# Side-chain substitutions in a minibinder against ETT1

A lone cysteine sits among valines, leucines and many acidic side chains in a largely helical site on Enhancer of translation termination 1 (ETT1) from Yarrowia lipolytica, the target of this 98-residue minibinder. All structures and outcomes here are computed, and none is measured.

Target sequence: MAKRPLGLNKANKSKKKKLDSAEKAEKAVAKEISPENDESAEPAPALTLDADEEDDMGQLESLYKNWTSSERDSPRILHGVVHECDSLLQKAKGEGLPARFHEIYAASLLDLAEFADKKKPVKKKKVKSDDVAPETSDMFVDAALERVETGLEQYPEDAGLLFVKSRALKQDIDEKMSAVSKEERKETAKKMISQLNKILEVFKLAQKHASTVTPAQLDVVEELIELSGALESVVKQSDISETTLVACEKFYNEILASEKDENTVKKAHRGVGTCKMIVADSLLDLLDDDDEDNDDTVELAKKNLKAAIEHFQKSETDEDGEFMVTLAETMIQYGNLFETESDDQKKWYGEAVKRLRQAQRLGVGKYDEMILELEDD

Starting binder: SKERIRELMKKLLKLLERIEQLAEKIEELAKEGDPETVRELELKIQELEYRLMLLAFKILRLKRHGSPEEVEELEQEIERLEDEIQKLEEELEQLSKE

Structure prediction before any mutation:
Amino acid sequence: MAKRPLGLNKANKSKKKKLDSAEKAEKAVAKEISPENDESAEPAPALTLDADEEDDMGQLESLYKNWTSSERDSPRILHGVVHECDSLLQKAKGEGLPARFHEIYAASLLDLAEFADKKKPVKKKKVKSDDVAPETSDMFVDAALERVETGLEQYPEDAGLLFVKSRALKQDIDEKMSAVSKEERKETAKKMISQLNKILEVFKLAQKHASTVTPAQLDVVEELIELSGALESVVKQSDISETTLVACEKFYNEILASEKDENTVKKAHRGVGTCKMIVADSLLDLLDDDDEDNDDTVELAKKNLKAAIEHFQKSETDEDGEFMVTLAETMIQYGNLFETESDDQKKWYGEAVKRLRQAQRLGVGKYDEMILELEDD
Amino acid sequence: SKERIRELMKKLLKLLERIEQLAEKIEELAKEGDPETVRELELKIQELEYRLMLLAFKILRLKRHGSPEEVEELEQEIERLEDEIQKLEEELEQLSKE
Repeated sequence: MAKRPLGLNKANKSKKKKLDSAEKAEKAVAKEISPENDESAEPAPALTLDADEEDDMGQLESLYKNWTSSERDSPRILHGVVHECDSLLQKAKGEGLPARFHEIYAASLLDLAEFADKKKPVKKKKVKSDDVAPETSDMFVDAALERVETGLEQYPEDAGLLFVKSRALKQDIDEKMSAVSKEERKETAKKMISQLNKILEVFKLAQKHASTVTPAQLDVVEELIELSGALESVVKQSDISETTLVACEKFYNEILASEKDENTVKKAHRGVGTCKMIVADSLLDLLDDDDEDNDDTVELAKKNLKAAIEHFQKSETDEDGEFMVTLAETMIQYGNLFETESDDQKKWYGEAVKRLRQAQRLGVGKYDEMILELEDD
Repeated sequence: SKERIRELMKKLLKLLERIEQLAEKIEELAKEGDPETVRELELKIQELEYRLMLLAFKILRLKRHGSPEEVEELEQEIERLEDEIQKLEEELEQLSKE
């Protein structure tokens, strides 16, 4: 079995993927923000909005729809949404704004965080005031959390606010982890791991109050899984991470039992598959080379990988090349657990090769060398 | 102790096999049975599987750090899970007689 393992150990990169994504967001934000900062004299058109509050919310919804319908690569749209929110807030003098206002405001601040610079570890976080706009990603996340909590004081069961709250709390963990010193990382990570299930419970509460959940909303659950893996690598206490993983898998299965939207169902299948793949990796990491009892642990890992493949296949499309690579990597991991040159190993390596070739045809990656290794046996 | 931990893992694998057999029977009931009853049974099976997986990680950790008290706690939990699986097997058998 392990004589010739084909090493796509990168399939379990959720920990590194999260950190790399934060760095990419910083680069994209720095590139987008520099030209806008040179135009600091933006007008304040929102002071001309004084009429019917229903018309004002209609205008805000339209501006926000421009963002959500776009490729989401230009923070200028978000600045326009936030400027309109600031104008409406001044006009209302802090009174009687609907839950949807607070939701849009908080969501827009949170989206702006991805375009902002990261806070340096030794710098103190700035408390927000009306006179000082957020400048760093952590300041935008803090502002989003403050807006959400303000909305929840008035509308404690609003599903939209609770969905944004779950997103903001997850991002706040990322910001806190990037701001701490080396000496504080382990202690801070332990505290953050204990909060992951609480964030999932906020998301579940949001879903309970909503009539449905969208694939985009489910991104938070995937991000919790990735974050739990990243935090575990710092703390080296897998018990905590595995509890979050099991809770997320259970939630995805509850979605599969209750939701009917095809895209939401496919997303949940990918979620279950990802959880089972991570469980299998964790089981295999616990193998002791000197232990004769490894066969039972390998059998358990096989069961999880087989189930992961089955769920991934239910969510497979002809157009998602990056997912084809994920599925192929899972098939290779499963094939590696069979006896070398067995019919089962050849079968699963063959299935993986099909996906790798199709991903290459879609322009995703270059796998010719790996395909030769898989077919060479 | 090492032998007891090995026995726990073997029992866990047997319980997972019984869950797989239940899942197959539920798929057959889904062809003719009440959709809500089938959904409830599927969720019960998934819950048992989740608890078995958590138990599997606890068993594997005991190989490194286990005390006799921790082993006894896991033995009791696996017996509770076995009882729950048996009750579900009996429920499913009664439903298949309809």

Each variant is made from and compared with the reference, the best design so far. Residues numbered above 200 belong to the target, and the others named belong to the binder.

1. Here p.Glu42Ala is examined, and predicted binding is slightly enhanced. Neither side chain at this helix 2 position touches the target steadily, so the contacts do not explain the gain. This variant becomes the reference.

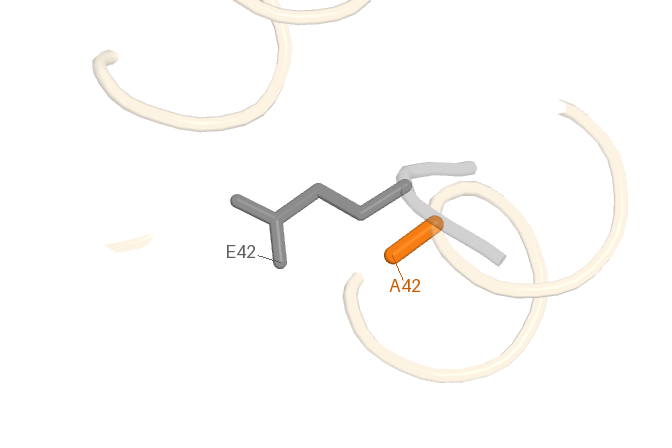
The p.Glu42Ala substitution, old side chain gray and new orange, with no target residue (blue in other close-ups) near enough to draw. Only one of the repeated predictions is pictured each time, with dashes for its possible hydrogen bonds; some don't hold up in repeat predictions, and the text doesn't count them.

2. With p.Leu13Ile, the binder likely ranks alongside the reference. On helix 1, isoleucine keeps leucine's packing against target Asp296 and Leu300 but no longer reaches Glu299 or Lys303, apparently at little cost. Leu13 stays.

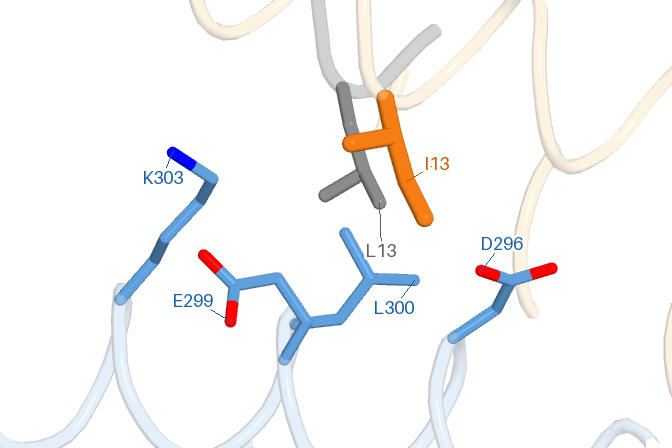
Binder p.Leu13Ile beside target Asp296, Glu299, Leu300 and Lys303.

3. Introduced into helix 1, p.Glu20Tyr leaves predicted affinity about the same. A salt bridge to target Lys303 gives way to packing against the same lysine, suggesting that either interaction serves. Glu20 stays.

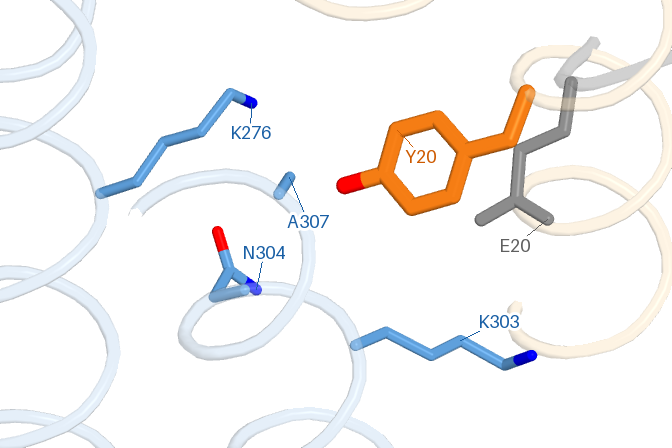
Binder p.Glu20Tyr near target Lys276, Lys303 and Asn304.

4. Should p.Leu54Met be adopted, the target is expected to be held about equally tightly. Leucine on helix 2 rests against target Val246, whereas the more flexible methionine only grazes it and Thr243. Leu54 is retained.

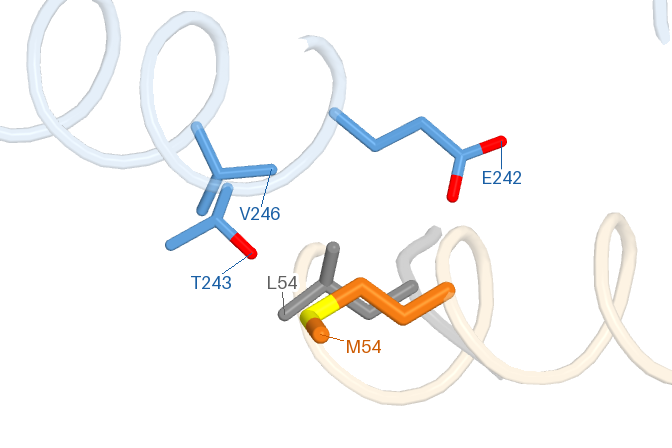
Binder p.Leu54Met with target Glu242, Thr243 and Val246.

5. Here p.Leu43Arg is examined, and modelled binding is essentially unaffected. Leucine on helix 2 lies against target Glu254, but arginine finds no lasting partner despite its complementary charge. Leu43 stays.

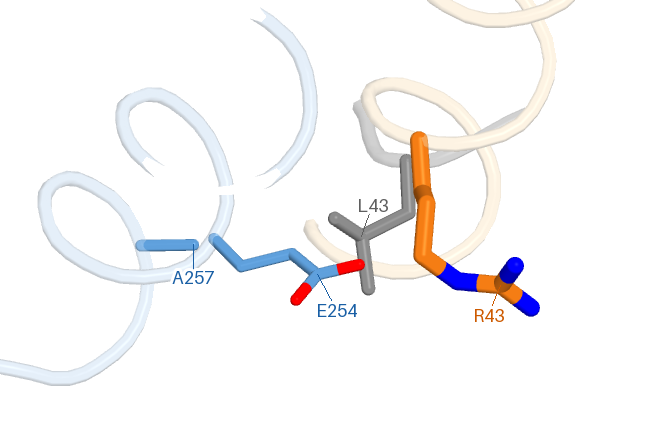
Binder p.Leu43Arg near target Glu254 and Ala257.

6. With p.Tyr50Trp, the binder is predicted to rank above the reference. Tyrosine on helix 2 contacts only target Val246, while tryptophan also packs against Glu249 and hydrogen bonds to it. The broader ring and its NH donor plausibly account for the gain. Trp50 is carried forward.

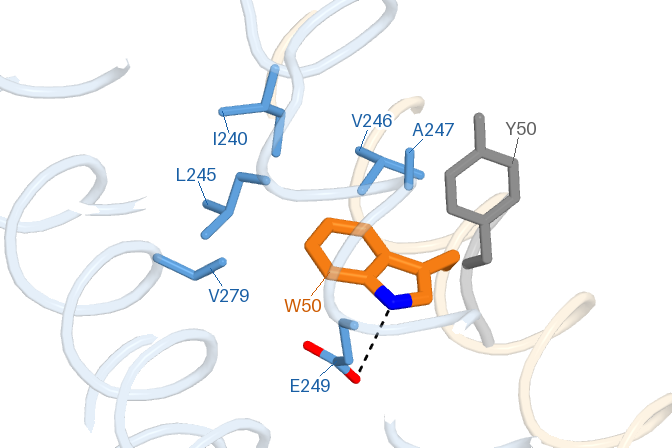
Binder p.Tyr50Trp among target Leu245, Val246, Glu249 and Val279.

7. Introduced together, p.Glu49Asp + p.Trp50Tyr compromise predicted affinity. Asp49 keeps the salt bridge to target Lys276 but lies near the like charge of Glu249. Tyr50 contacts Leu245, Val246 and Glu249, hydrogen bonding to the Val246 backbone instead of Glu249. Either substitution could contribute, and neither is kept.

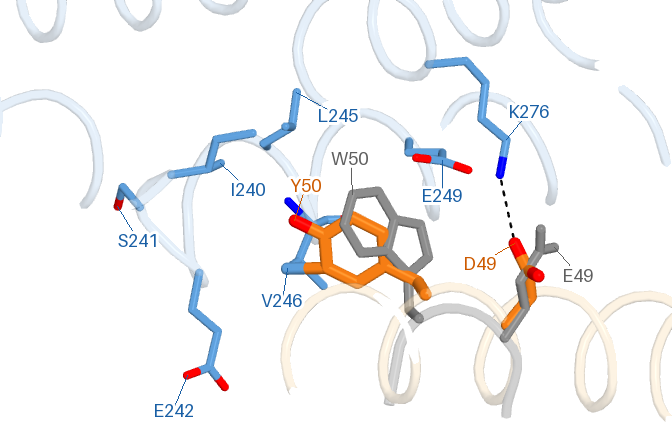
Binder p.Glu49Asp + p.Trp50Tyr with target Val246, Glu249 and Lys276.

8. Should p.Leu12Ile + p.Trp50Tyr be adopted, the target is expected to be held more weakly. Position 12 on helix 1 loses a glancing contact with target Leu300. Tyr50 lies along Val246, Glu249 and Lys250, hydrogen bonding to the backbone of the latter two and to Asn253. These polar contacts seem a poor replacement for tryptophan, consistent with variant 6. The reference stands.

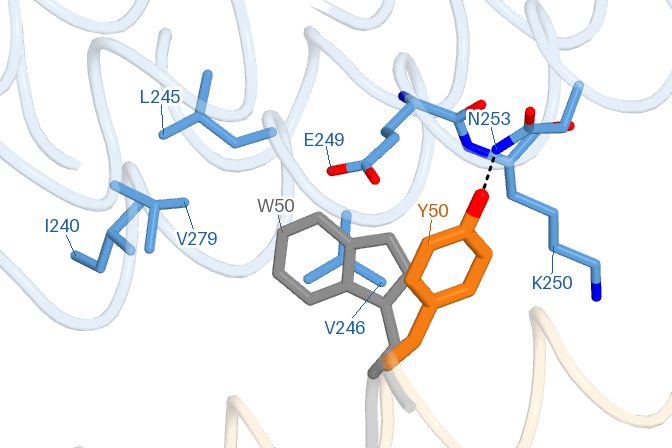
Binder p.Trp50Tyr beside target Val246, Glu249, Lys250 and Asn253.

9. Here p.Trp50Phe is examined, and predicted binding is enhanced. The binder shifts and loses the hydrogen bond to target Glu249, but the ring now reaches Leu245, Cys275, Lys276 and Val279 as well as Val246 and Glu249. The smaller ring appears to fit deeper into a largely nonpolar pocket between target helices. Phe50 enters the reference.

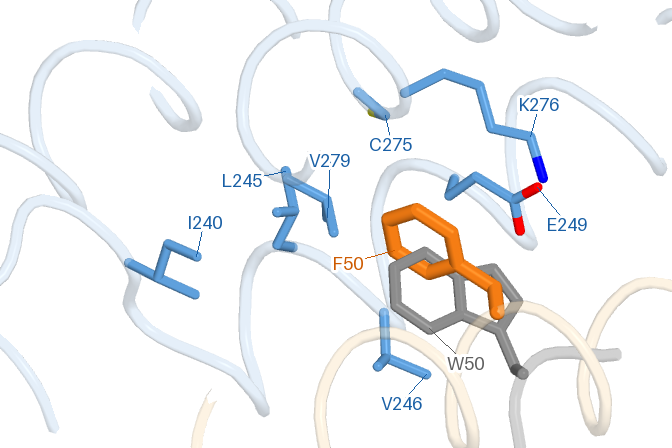
Binder p.Trp50Phe among target Leu245, Cys275, Lys276 and Val279.

10. With p.Met9Ile + p.Phe50Tyr, the binder likely ranks far below the reference. The pose changes, and position 9 on helix 1 trades target Leu300 for Asp296. Tyr50 lies outside the pocket, against Val246, Glu249 and Lys250, with a hydrogen bond to Asn253. Lost ring burial is a plausible cause, though Ile9 may contribute. Both are dropped.

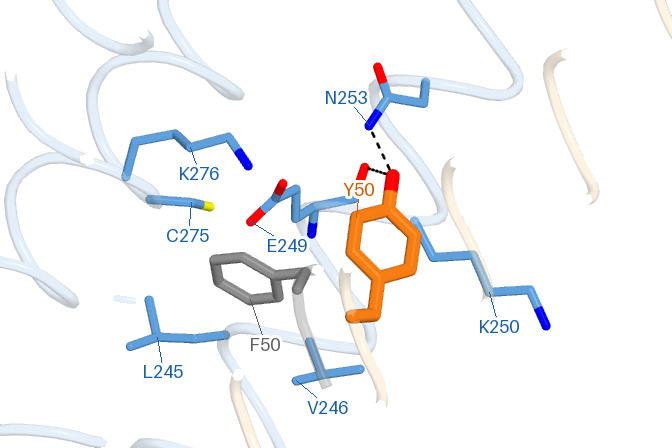
Binder p.Phe50Tyr with target Val246, Lys250, Asn253 and Cys275.

11. Introduced into helix 2, p.Phe50Tyr + p.Lys58Arg lower predicted affinity. The binder moves again, leaving Tyr50 with only target Val246, while Arg58 loses the contact that lysine makes with Glu242. The two losses cannot be separated, and the reference is unchanged.

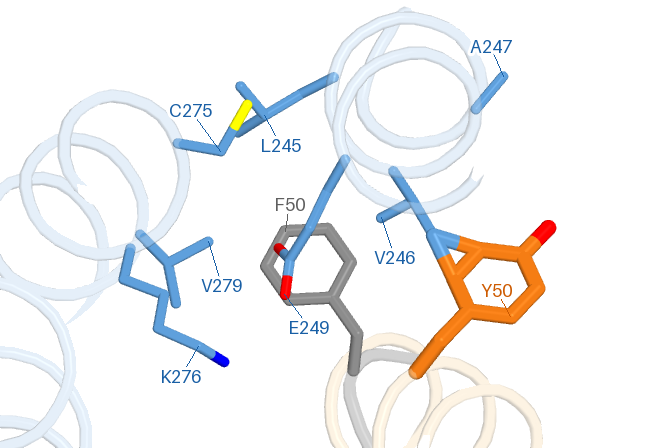
Binder p.Phe50Tyr near target Leu245, Val246, Cys275 and Val279.

12. Should p.Phe50Tyr + p.Phe57Met be adopted, the target is expected to be held more tightly. Met57, two turns along helix 2 from position 50, keeps target Ser282 and Leu283, gives up Ile240 and Leu286, and gains Val279. Tyr50 now retains all of phenylalanine's pocket contacts and adds a hydrogen bond to the Cys275 backbone. A slimmer residue at 57 may let the helix settle so that tyrosine fits with its hydroxyl satisfied. Both substitutions are carried forward.

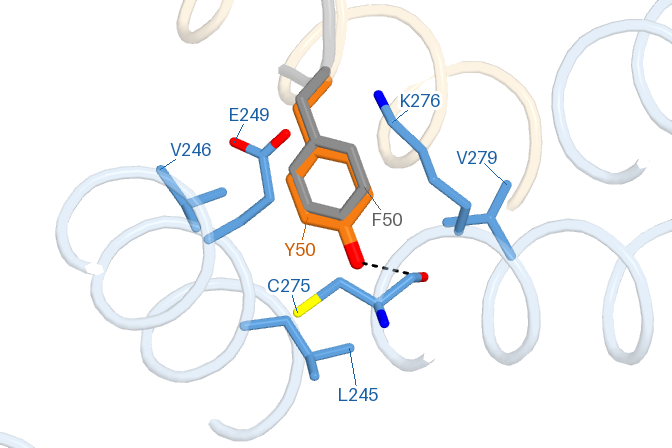
Binder p.Phe50Tyr among target Leu245, Glu249, Cys275 and Val279.

13. Here p.Glu40Arg + p.Lys44Arg + p.Met57Phe is examined, and predicted binding is greatly diminished. Helix 2 positions 40 and 44 have no stable target contact before or after. Phe57 adds target Glu242 and Leu286, while Tyr50 loses Leu245 and its bond to Cys275. This suggests that the ring at 57 unseats tyrosine, although the added positive charge may also matter. None is kept.

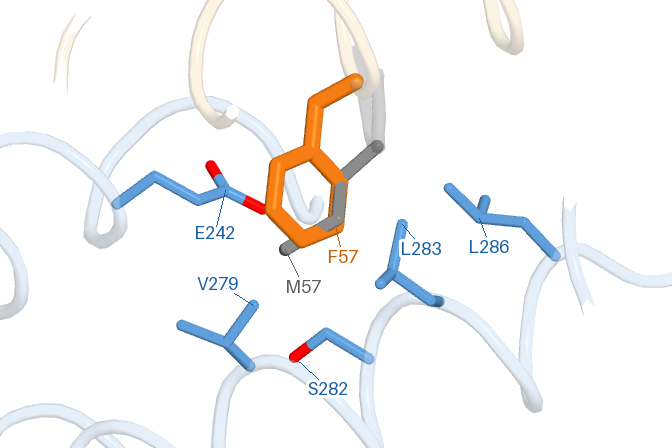
Binder p.Met57Phe with target Glu242, Val279, Leu283 and Leu286.

14. With p.Tyr50Ile + p.Met57Phe, the binder likely ranks far below the reference. Ile50 touches target Val246, Glu249 and Lys250, but seems too short for the pocket and has no hydroxyl to offer Cys275. Phe57 adds Leu286 and may share responsibility for the drop. The reference stands.

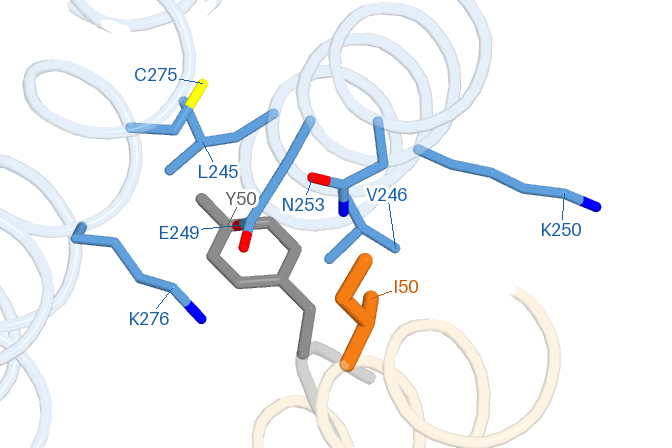
Binder p.Tyr50Ile beside target Val246, Glu249, Lys250 and Cys275.

15. Introduced together, p.Gln46Tyr + p.Met53Ile + p.Met57Phe compromise computed affinity. Along helix 2, Tyr46 meets target Asn253 as glutamine does, and Ile53 exchanges methionine's reach to Leu300, Lys303 and Asn304 for Val279. Phe57 adds Glu242 and Leu286, while Tyr50 again loses Leu245. No single cause is isolated, and all three are dropped.

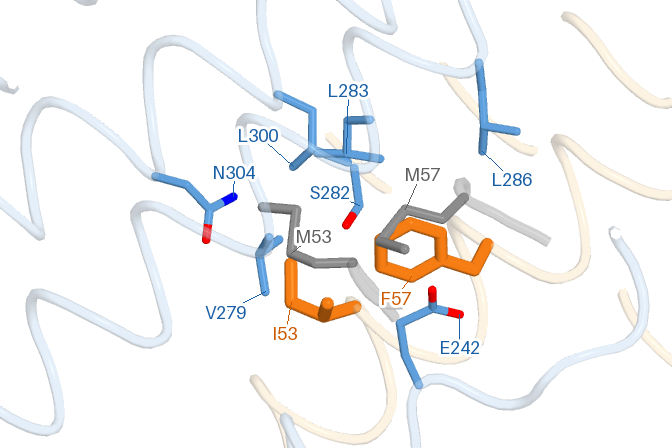
Binder p.Met53Ile + p.Met57Phe with target Val279, Leu286, Leu300 and Asn304.

16. Should p.Leu54Ile + p.Met57Phe be adopted, the target is expected to be held far more weakly. Leu54 contacts target Glu242, Leu245 and Val279, whereas the beta-branched isoleucine meets only Val246. Phe57 spreads onto Glu242 and Leu286, and Tyr50 loses Leu245 and Val246, suggesting a poorly seated helix. Neither is kept.

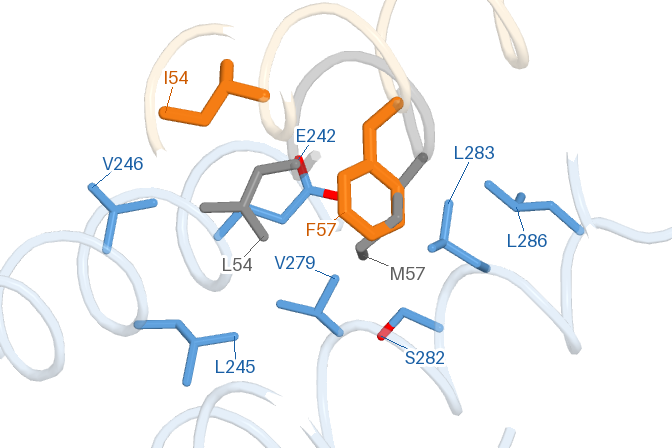
Binder p.Leu54Ile + p.Met57Phe near target Glu242, Leu245, Val246 and Val279.

17. Here p.Ala56Val + p.Met57Phe is examined, and modelled binding is sharply diminished. Valine on helix 2 presses against target Leu300, which alanine only brushes, and Phe57 adds Leu286. Tyr50, however, loses Leu245 and the Cys275 hydrogen bond, which the extra packing apparently cannot offset. The reference is unchanged.

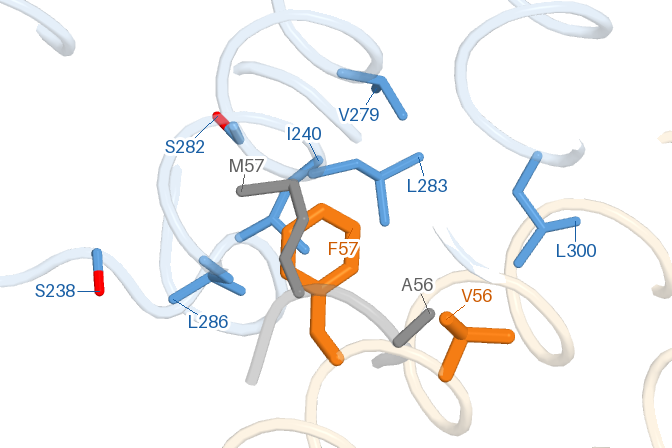
Binder p.Ala56Val + p.Met57Phe with target Val279, Leu283, Leu286 and Leu300.

18. With p.Met57Ile, the binder likely ranks slightly above the reference. Isoleucine keeps methionine's contacts with target Val279, Ser282 and Leu283, perhaps filling the space with less flexibility to lose. Binder Met53 gains Val279 and Arg6 forms a salt bridge to Asp293, while Tyr50 loses Lys276. Ile57 is adopted.

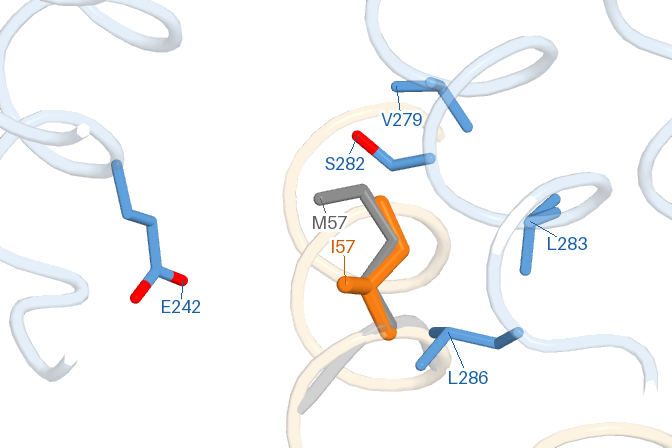
Binder p.Met57Ile beside target Val279, Ser282 and Leu283.

Variant 18 is the best design overall and is predicted to bind far better than the starting binder. Position 50 has returned to tyrosine, so the net change is only p.Glu42Ala + p.Phe57Ile.

Final binder: SKERIRELMKKLLKLLERIEQLAEKIEELAKEGDPETVRELALKIQELEYRLMLLAIKILRLKRHGSPEEVEELEQEIERLEDEIQKLEEELEQLSKE

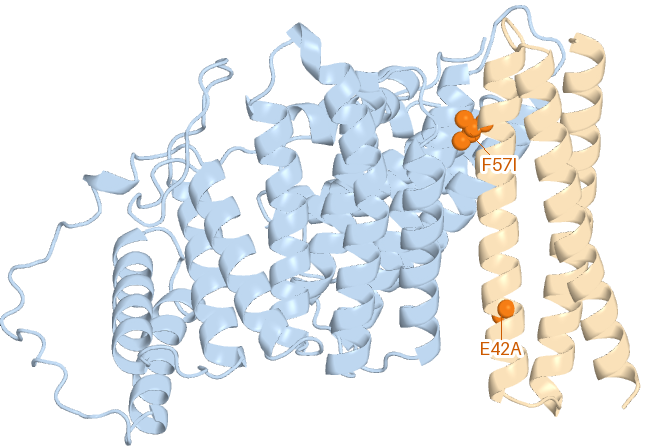
The final complex, with the target pale blue, the binder pale orange and side chains that differ from the start as orange spheres.

The predictions favor an interface carried by binder helix 2, with positions 50 and 57 chosen together. Position 50 does best as an aromatic ring seated among target Leu245, Cys275 and Val279. Position 57 does best as a medium-sized nonpolar residue, isoleucine or methionine, against Val279, Ser282 and Leu283. With either, Tyr50 hydrogen bonds to the Cys275 backbone. With Phe57, phenylalanine is the best ring tried at 50.

In the favored design, binder Met53 and Leu54 extend this nonpolar face, and Leu13 covers target Leu300. Around the edge, binder Arg6, Lys58, Arg61 and Lys63 pair with target acids, and Glu20 and Glu47 with target lysines, although the salt bridge from position 20 appears replaceable. The main combination to avoid is Phe57 with tyrosine or isoleucine at 50, since added surface contacts do not appear to compensate for a poorly filled pocket.